A tyrosine sits between a leucine and an aspartate in a loop of the target, offering both an aromatic face and a hydroxyl group. The target is a CoA-binding domain-containing protein from Erysipelotrichales, or possibly one domain of it.

Target sequence: MNPKDILNKYYHFAVIGVSPNKEKFGYKIYQRLKERGYDTYGVSPLYDKVDNNLLYSSLEEIENPIDVVVFVTKKEHAYDYVDEMTGLGIHYAWMQPHTYDNELLEYMKSVGITPILACILVETS

Starting antibody Fv: VH: QVQLVQSGAEVKKPGASVKVSCKASGYTFTDYRMHWVRQAPGQGLEWMGYIVPEDGDTKYNEKFKGKATMTSDTSASTAYMELSSLRSDDTAVYYCARGKGWRPNLLAYWGQGTTVTVSS VL: DIVMTQSPSTLSASVGDRVTITCKASQSIKSRLAWYQQKPGKAPKLLISDASTLQSGVPSRFSGSGSGTEFTLTISSLQPDDFATYFCQQDFTRLLTFGQGTKLEIK

A model of the two together, with the target as the first chain:
Amino acid sequence: MNPKDILNKYYHFAVIGVSPNKEKFGYKIYQRLKERGYDTYGVSPLYDKVDNNLLYSSLEEIENPIDVVVFVTKKEHAYDYVDEMTGLGIHYAWMQPHTYDNELLEYMKSVGITPILACILVETS
Amino acid sequence: QVQLVQSGAEVKKPGASVKVSCKASGYTFTDYRMHWVRQAPGQGLEWMGYIVPEDGDTKYNEKFKGKATMTSDTSASTAYMELSSLRSDDTAVYYCARGKGWRPNLLAYWGQGTTVTVSS
Amino acid sequence: DIVMTQSPSTLSASVGDRVTITCKASQSIKSRLAWYQQKPGKAPKLLISDASTLQSGVPSRFSGSGSGTEFTLTISSLQPDDFATYFCQQDFTRLLTFGQGTKLEIK
């Protein structure tokens, strides 16, 4: 499924790697999805808020349904979240540039997760 | 390897303050929260809060708001926890702890503990 | 806050016994439960994450189970090194809470 199809079909997004630093992609991607009207939840292992919005410590903490998980993290950090996705029945992982390698992508596919290799900022420009 | 080394034991009188240090090594200090956990004699573990060393933001357990102040010195890779207006029921072992990988609240790394004794 | 309640508070057992410790959460934490072992004068040691996942180097006689609000830690054949205090902890939210502890004593 191509990136535009995902953005047209789904509305509930979780962003992994959100930062309150406005110069970081984690901030920009989180805010872009909110600006475009998506129901957007932020997850951070470090920060607990961005512009007065709650950031979650894990995907499982989010009580609302999630369709797509957006990764704005280094590939080494993705595996725990991929495992959470399988437990929650979330099947789409949007992989920002520089967040993956072939090993991670093969792991995702092996557990029933479809990786989307694109940039949110590009696809929503 | 990840190590957390805390300052030595302290004996204080009621009304004093104490500042416990936790020096981190073996990882990038600013990438992870630093938690503080209290254990009174013969009692269980109580989470006190954490600091985000990167920007100095803190999250406190409500029980310890106004009692504990958490700070850090990123150039020294050291977290601090200060207890003010000490009372005898502040006598406890105080631990610093860090999360496992991207599980910030799964406390895999612990300091050796600092015993603070408050007696009159 | 999510309240974690352990039972029993103290458990006396002999080497070779099968031991079970229970932890209840005041609301669902799914499988986000950890177990720690603490020996006198030492920091806690993480044994189990995600209710049932043994940490590296933890003996296979330790096992965990449960989800939602009720969880158990089982030691299948108690060894001398296992006499300690055990704590459950939820890592479901940023406001961490521990159970009150279960002291496992030699009979």

Every structure and outcome here comes from computation, and none from experiment. Antibody residues carry H: for the heavy chain or L: for the light chain, while target residues have no prefix. Numbering is sequential along each chain. Each candidate is compared with its parent, the best design so far, beginning with a starting design that has no reliable placement on the target.

## Candidate 1

Is complex formation favoured by changing H: arginine 33 to tryptophan, H: proline 104 to tryptophan and L: arginine 32 to asparagine?

Prediction: Disfavoured. CDR-H1 and CDR-H3 gain bulky rings, and two positive charges disappear. Neither design docks convincingly, so contacts cannot explain the result.

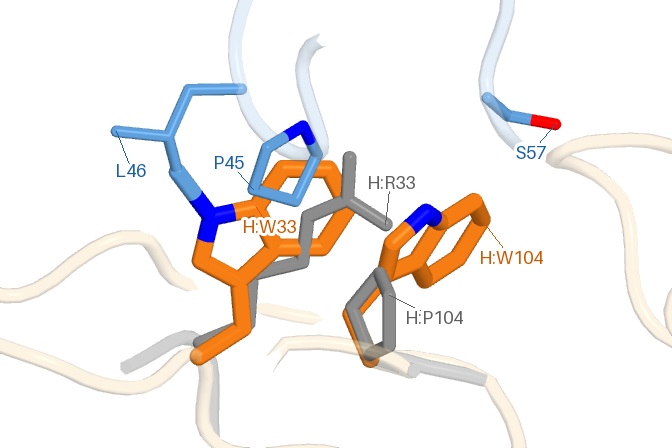
Tryptophans replace H:Arg33 and H:Pro104 near Pro45, Leu46 and Ser57, with the parent overlaid on the new pose, old side chains gray, new ones orange and target residues blue. Dashes in these pictures mark polar contacts in a single prediction; the discussion ignores those that don't recur across predictions.

## Candidate 2

Is changing H: arginine 33 to tyrosine, H: tryptophan 102 to tyrosine and L: arginine 94 to glycine an upgrade?

Prediction: No, a downgrade. Placement remains uncertain, and the effects in CDR-H1, CDR-H3 and CDR-L3 cannot be separated.

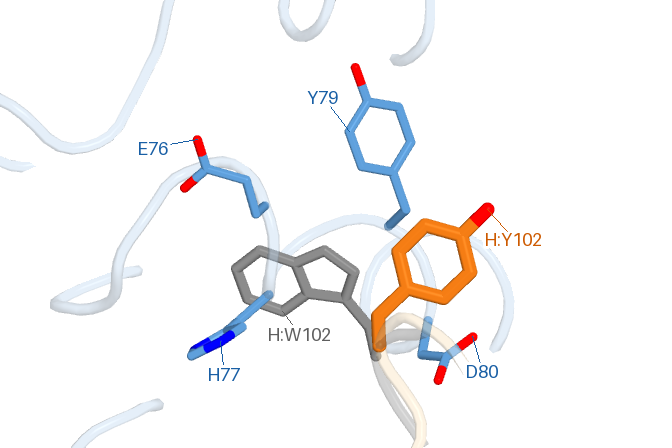
Tyrosine replaces H:Trp102 near His77, Tyr79 and Asp80, with the parent overlaid on the new pose.

## Candidate 3

Could H: aspartate 31 to valine weaken the interaction?

Prediction: Yes, it likely does. CDR-H1 trades a negative charge for a hydrophobic branch, but neither model is firm enough to reveal a lost partner.

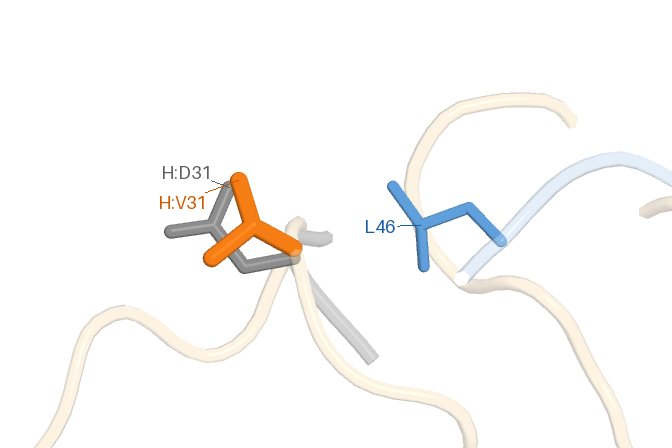
Valine replaces H:Asp31, shown with Leu46.

## Candidate 4

Does H: arginine 33 to tryptophan, on its own, favour or disfavour complex formation?

Prediction: It disfavours it. A large aromatic at this CDR-H1 position leaves the docking unresolved. The starting design remains the parent.

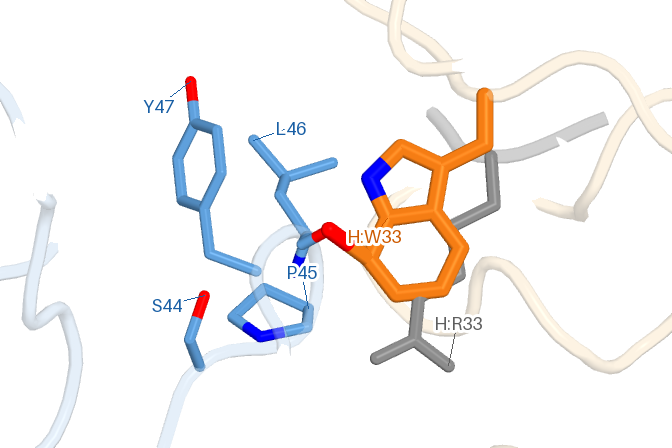
Tryptophan replaces H:Arg33 beside the loop from Ser44 to Tyr47.

## Candidate 5

Is H: threonine 30 to leucine an upgrade?

Prediction: Yes, an upgrade. A credible pose emerges, although H:Leu30 in CDR-H1 only grazes Leu46. So light a contact hardly explains the gain, which may be indirect. This candidate becomes the parent.

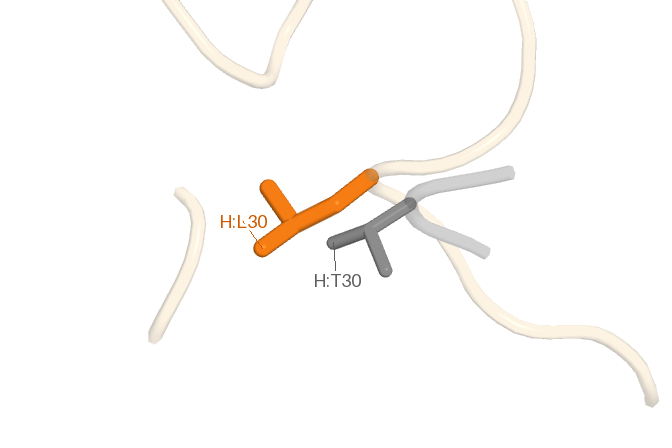
Leucine replaces H:Thr30, with no target residue near enough to draw.

## Candidate 6

Could H: proline 104 to glycine weaken the interaction?

Prediction: Yes, weakening is likely. The parent's proline, in CDR-H3, rests against Pro45, whereas with glycine the pose becomes uncertain. Removing the ring probably costs both packing surface and loop stiffness.

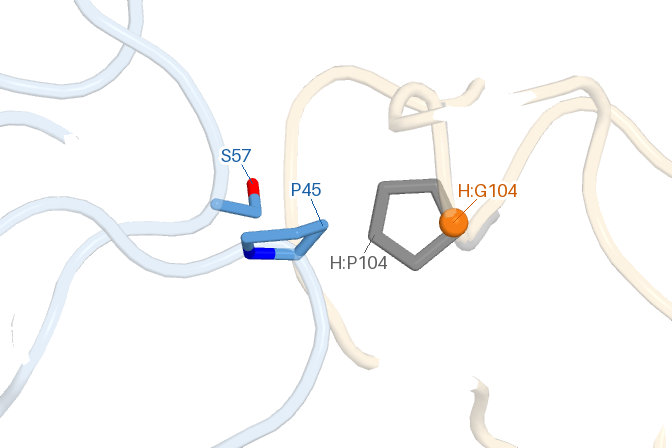
Glycine replaces H:Pro104 near Pro45 and Ser57.

## Candidate 7

Is complex formation favoured or disfavoured by H: tyrosine 32 to isoleucine?

Prediction: Strongly disfavoured. H:Tyr32 merely brushes Leu46, yet with isoleucine the antibody has no dependable placement. The ring may support the shape of CDR-H1, a role that target contacts would not reveal.

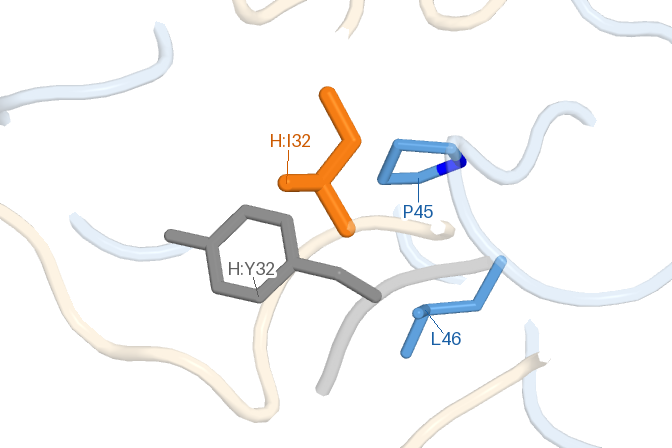
Isoleucine replaces H:Tyr32 near Pro45 and Leu46.

## Candidate 8

Is changing H: arginine 33 to glycine, H: aspartate 57 to valine and L: threonine 53 to serine an upgrade?

Prediction: Yes, it is. H:Arg33 lies against Leu46 and hydrogen bonds to its backbone, whereas glycine scarcely reaches it. In CDR-H2, H:Asp57 sits near the similarly charged Asp48, while valine removes that charge and packs against Tyr47. Neither L:Thr53 nor its replacement in CDR-L2 makes a lasting contact.

The pose also shifts. H:Tyr50 gives up its hydrogen bond to Asp48 to rest on Leu46 and bond to its backbone, and H:Glu54 gains a salt bridge with Lys24. H:Val52 leaves Tyr47, and H:Trp102 leaves Pro45. Relief of charge repulsion is a plausible benefit, but no substitution is tested alone. All three pass into the new parent.

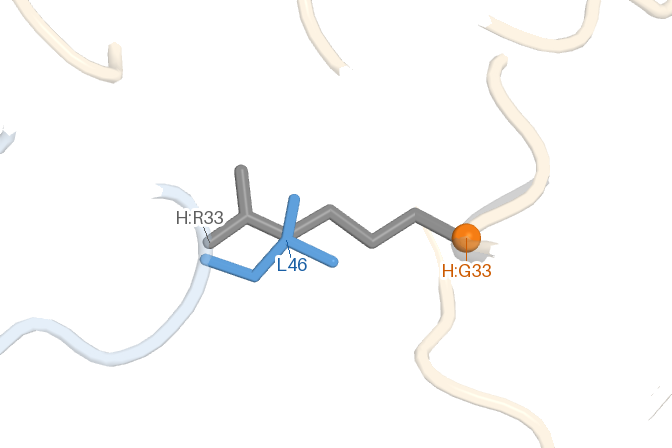
Glycine replaces H:Arg33 beside Leu46, with the previous parent overlaid on the new pose.

## Candidate 9

Could L: arginine 94 to threonine weaken the interaction?

Prediction: Yes, and likely by a lot. From CDR-L3, the arginine hydrogen bonds to the backbones of Ser44, Tyr47, Leu55 and Tyr56. It also forms a salt bridge with Asp48 and lies against Pro45, Leu46, Tyr47 and Ser57. Short, neutral threonine presumably cannot span this network, and no trustworthy pose remains.

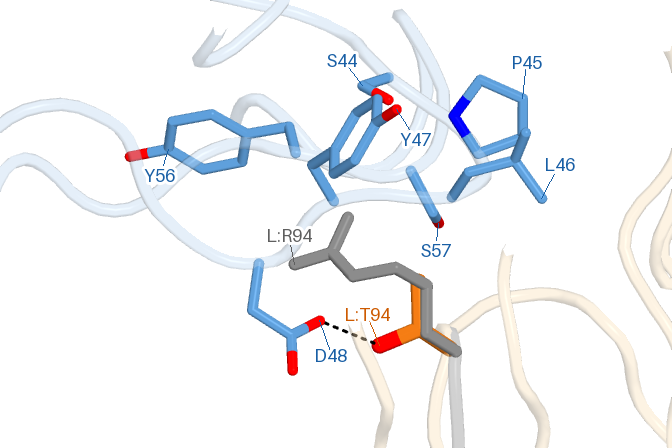
Threonine replaces L:Arg94 among Ser44 to Asp48, Tyr56 and Ser57.

## Candidate 10

Does H: lysine 59 to tyrosine favour or disfavour complex formation?

Prediction: It strongly disfavours it. This CDR-H2 lysine lies against Asp48 and forms a salt bridge with it. With tyrosine the docking becomes doubtful, suggesting that the charge pairing matters, though the ring may also fit poorly.

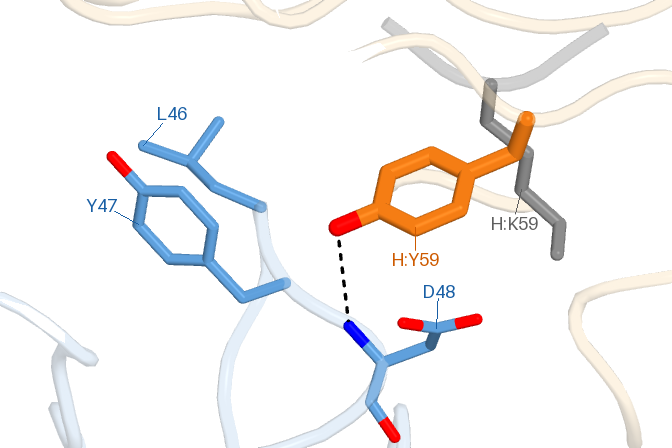
Tyrosine replaces H:Lys59 near Leu46, Tyr47 and Asp48.

## Candidate 11

Is L: aspartate 91 to threonine an upgrade?

Prediction: Yes, an upgrade. Neither side chain at this CDR-L3 position consistently touches the target, so the effect seems indirect. H:Val52 returns to Tyr47, and H:Asn105 gains a hydrogen bond to Ser57. Meanwhile H:Tyr50 and H:Pro104 stop packing against Leu46, and H:Arg103 loses its salt bridge with Asp80. Removing the charge may let neighbouring loops settle differently. The substitution joins the parent.

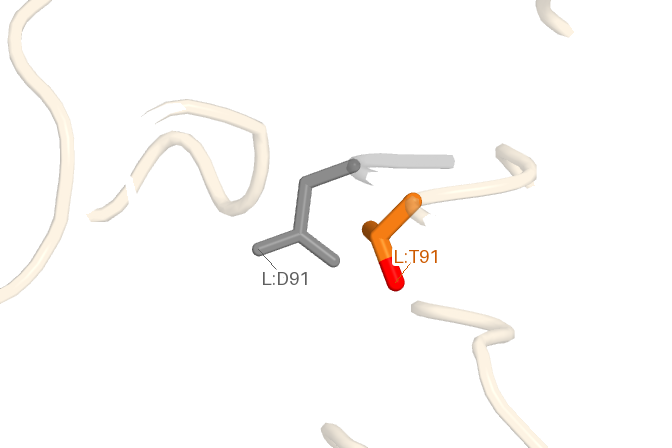
Threonine replaces L:Asp91, with no target residue within drawing distance.

## Candidate 12

Could changing H: glutamate 54 to tyrosine, H: asparagine 105 to serine and L: phenylalanine 92 to histidine weaken the interaction?

Prediction: Yes, it likely weakens it. In CDR-H2, the salt bridge with Lys24 gives way to glancing contacts with Asn21, Lys24 and Tyr47. In CDR-H3, serine loses the hydrogen bond to Ser57. L:His92 keeps the packing against Glu61 and adds a backbone hydrogen bond with Ser57, apparently too little to compensate.

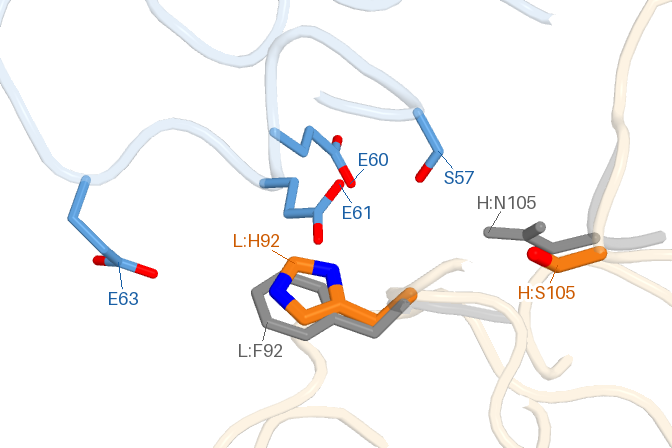
Histidine replaces L:Phe92 and serine replaces H:Asn105 near Ser57, Glu60 and Glu61.

## Candidate 13

Is complex formation favoured by changing H: leucine 30 to threonine, L: threonine 93 to serine and L: arginine 94 to threonine?

Prediction: Heavily disfavoured. The pose is no longer reliable. In the parent, H:Leu30 has no persistent contact and L:Thr93 only skims Glu61. Losing the backbone bonds made by L:Arg94 is the likeliest cause, since that substitution alone is very damaging in candidate 9.

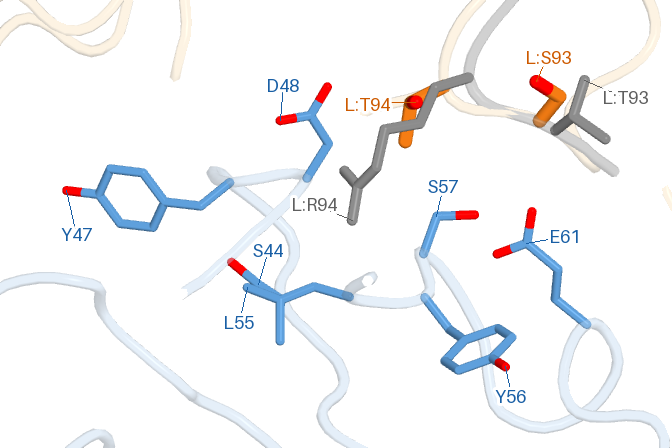
Threonine replaces L:Arg94 and serine replaces L:Thr93 near Tyr47, Asp48, Ser57 and Glu61.

## Candidate 14

Is changing H: tyrosine 50 to phenylalanine, H: valine 52 to methionine and L: arginine 32 to histidine an upgrade?

Prediction: No, a large downgrade. Phenylalanine lacks the hydroxyl for bonding to the Leu46 backbone, and methionine adds length where valine fits against Leu46 and Tyr47. In CDR-L1, a mostly neutral histidine replaces an arginine that forms salt bridges with Glu60 and Glu84. Any of these could matter, and the new placement is too uncertain to say which.

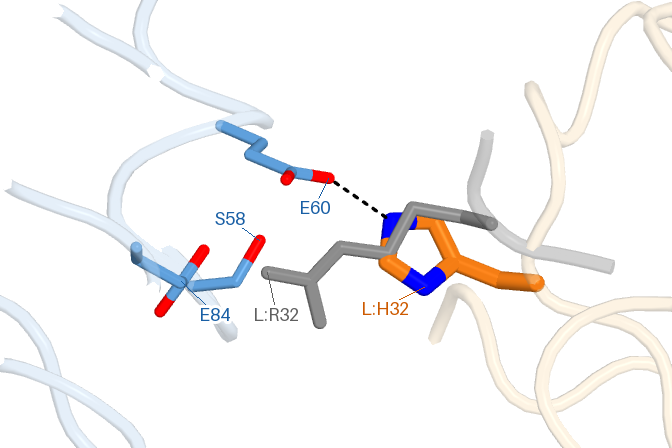
Histidine replaces L:Arg32 near Ser58, Glu60 and Glu84.

## Candidate 15

Could changing H: valine 57 to methionine, H: arginine 103 to tyrosine and H: proline 104 to tryptophan weaken the interaction?

Prediction: Yes, likely severely. Methionine still meets Tyr47, tyrosine extends the packing from Asp80 to His77 and Tyr81, and tryptophan covers Leu46 as well as Pro45. L:Arg94 even regains Pro45 and its salt bridge with Asp48. However, H:Val52 leaves Tyr47 and H:Asn105 loses its bond to Ser57. The contacts do not clearly explain so large a drop, though the added bulk may disturb the fit.

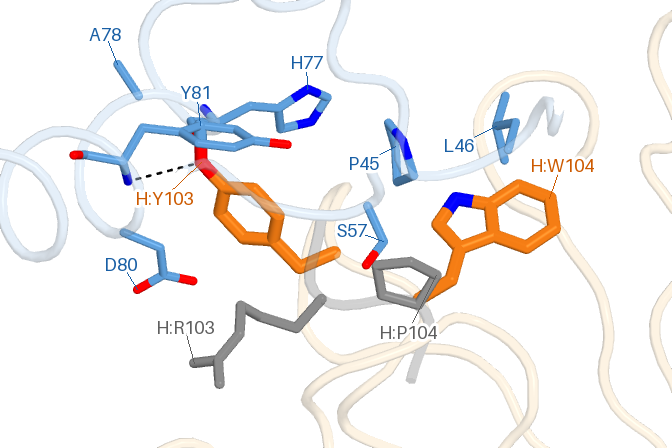
Tyrosine replaces H:Arg103 and tryptophan replaces H:Pro104 near Pro45, Leu46, His77, Asp80 and Tyr81.

## Candidate 16

Is complex formation favoured or disfavoured by L: arginine 94 to lysine?

Prediction: Strongly disfavoured. Lysine keeps the backbone bonds to Ser44, Tyr47 and Leu55 but misses Tyr56. It still touches Ser57, and leans on Tyr47 instead of Asp48. Elsewhere, H:Tyr50 regains packing against Leu46 while H:Asn105 loses its bond to Ser57. Positive charge alone seems insufficient, probably because arginine's broad guanidinium group reaches more widely spaced acceptors.

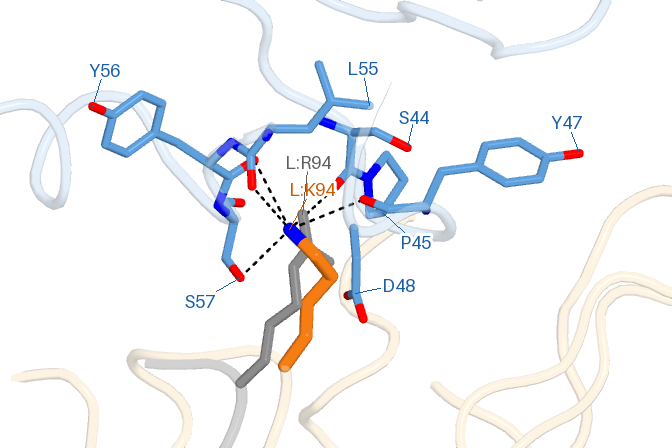
Lysine replaces L:Arg94 among Ser44, Tyr47, Leu55, Tyr56 and Ser57.

## The resulting design

Candidate 11 is the best overall, predicted to be far better than the start, with moderate confidence in its interface. It carries H:Leu30, H:Gly33, H:Val57, L:Ser53 and L:Thr91.

Final sequence: VH: QVQLVQSGAEVKKPGASVKVSCKASGYTFLDYGMHWVRQAPGQGLEWMGYIVPEDGVTKYNEKFKGKATMTSDTSASTAYMELSSLRSDDTAVYYCARGKGWRPNLLAYWGQGTTVTVSS VL: DIVMTQSPSTLSASVGDRVTITCKASQSIKSRLAWYQQKPGKAPKLLISDASSLQSGVPSRFSGSGSGTEFTLTISSLQPDDFATYFCQQTFTRLLTFGQGTKLEIK

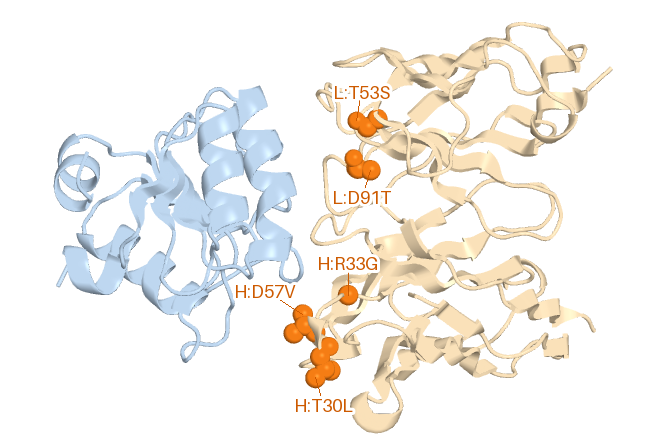
The whole complex shows the target in pale blue, the antibody in pale orange and the substituted side chains as orange spheres.

## What the target wants

The predictions favour a binder built around the target's Ser44 to Asp48 loop. Single substitutions give the clearest support to L:Arg94 for backbone hydrogen bonds, positive H:Lys59 opposite Asp48 and compact H:Pro104 against Pro45. Combined substitutions suggest, less firmly, small hydrophobic H:Val52 and H:Val57 around Tyr47, hydrogen bonding from H:Tyr50 to Leu46 and H:Asn105 to Ser57, acidic H:Glu54 facing Lys24, and basic L:Arg32 facing the helical Glu60 and Glu84. The final model also pairs H:Asp31 with Lys74 and sets H:Trp102 against Pro45, Thr73 and His77.

Positions with little or no contact matter too, with H:Leu30, H:Tyr32 and neutral L:Thr91 each preferred over the alternative tried. The predictions weigh against replacing L:Arg94 even with lysine, removing the charges that face Asp48 or Lys24, and adding large aromatics that simply touch more of the target. An acidic side chain close to Asp48 is probably best avoided as well.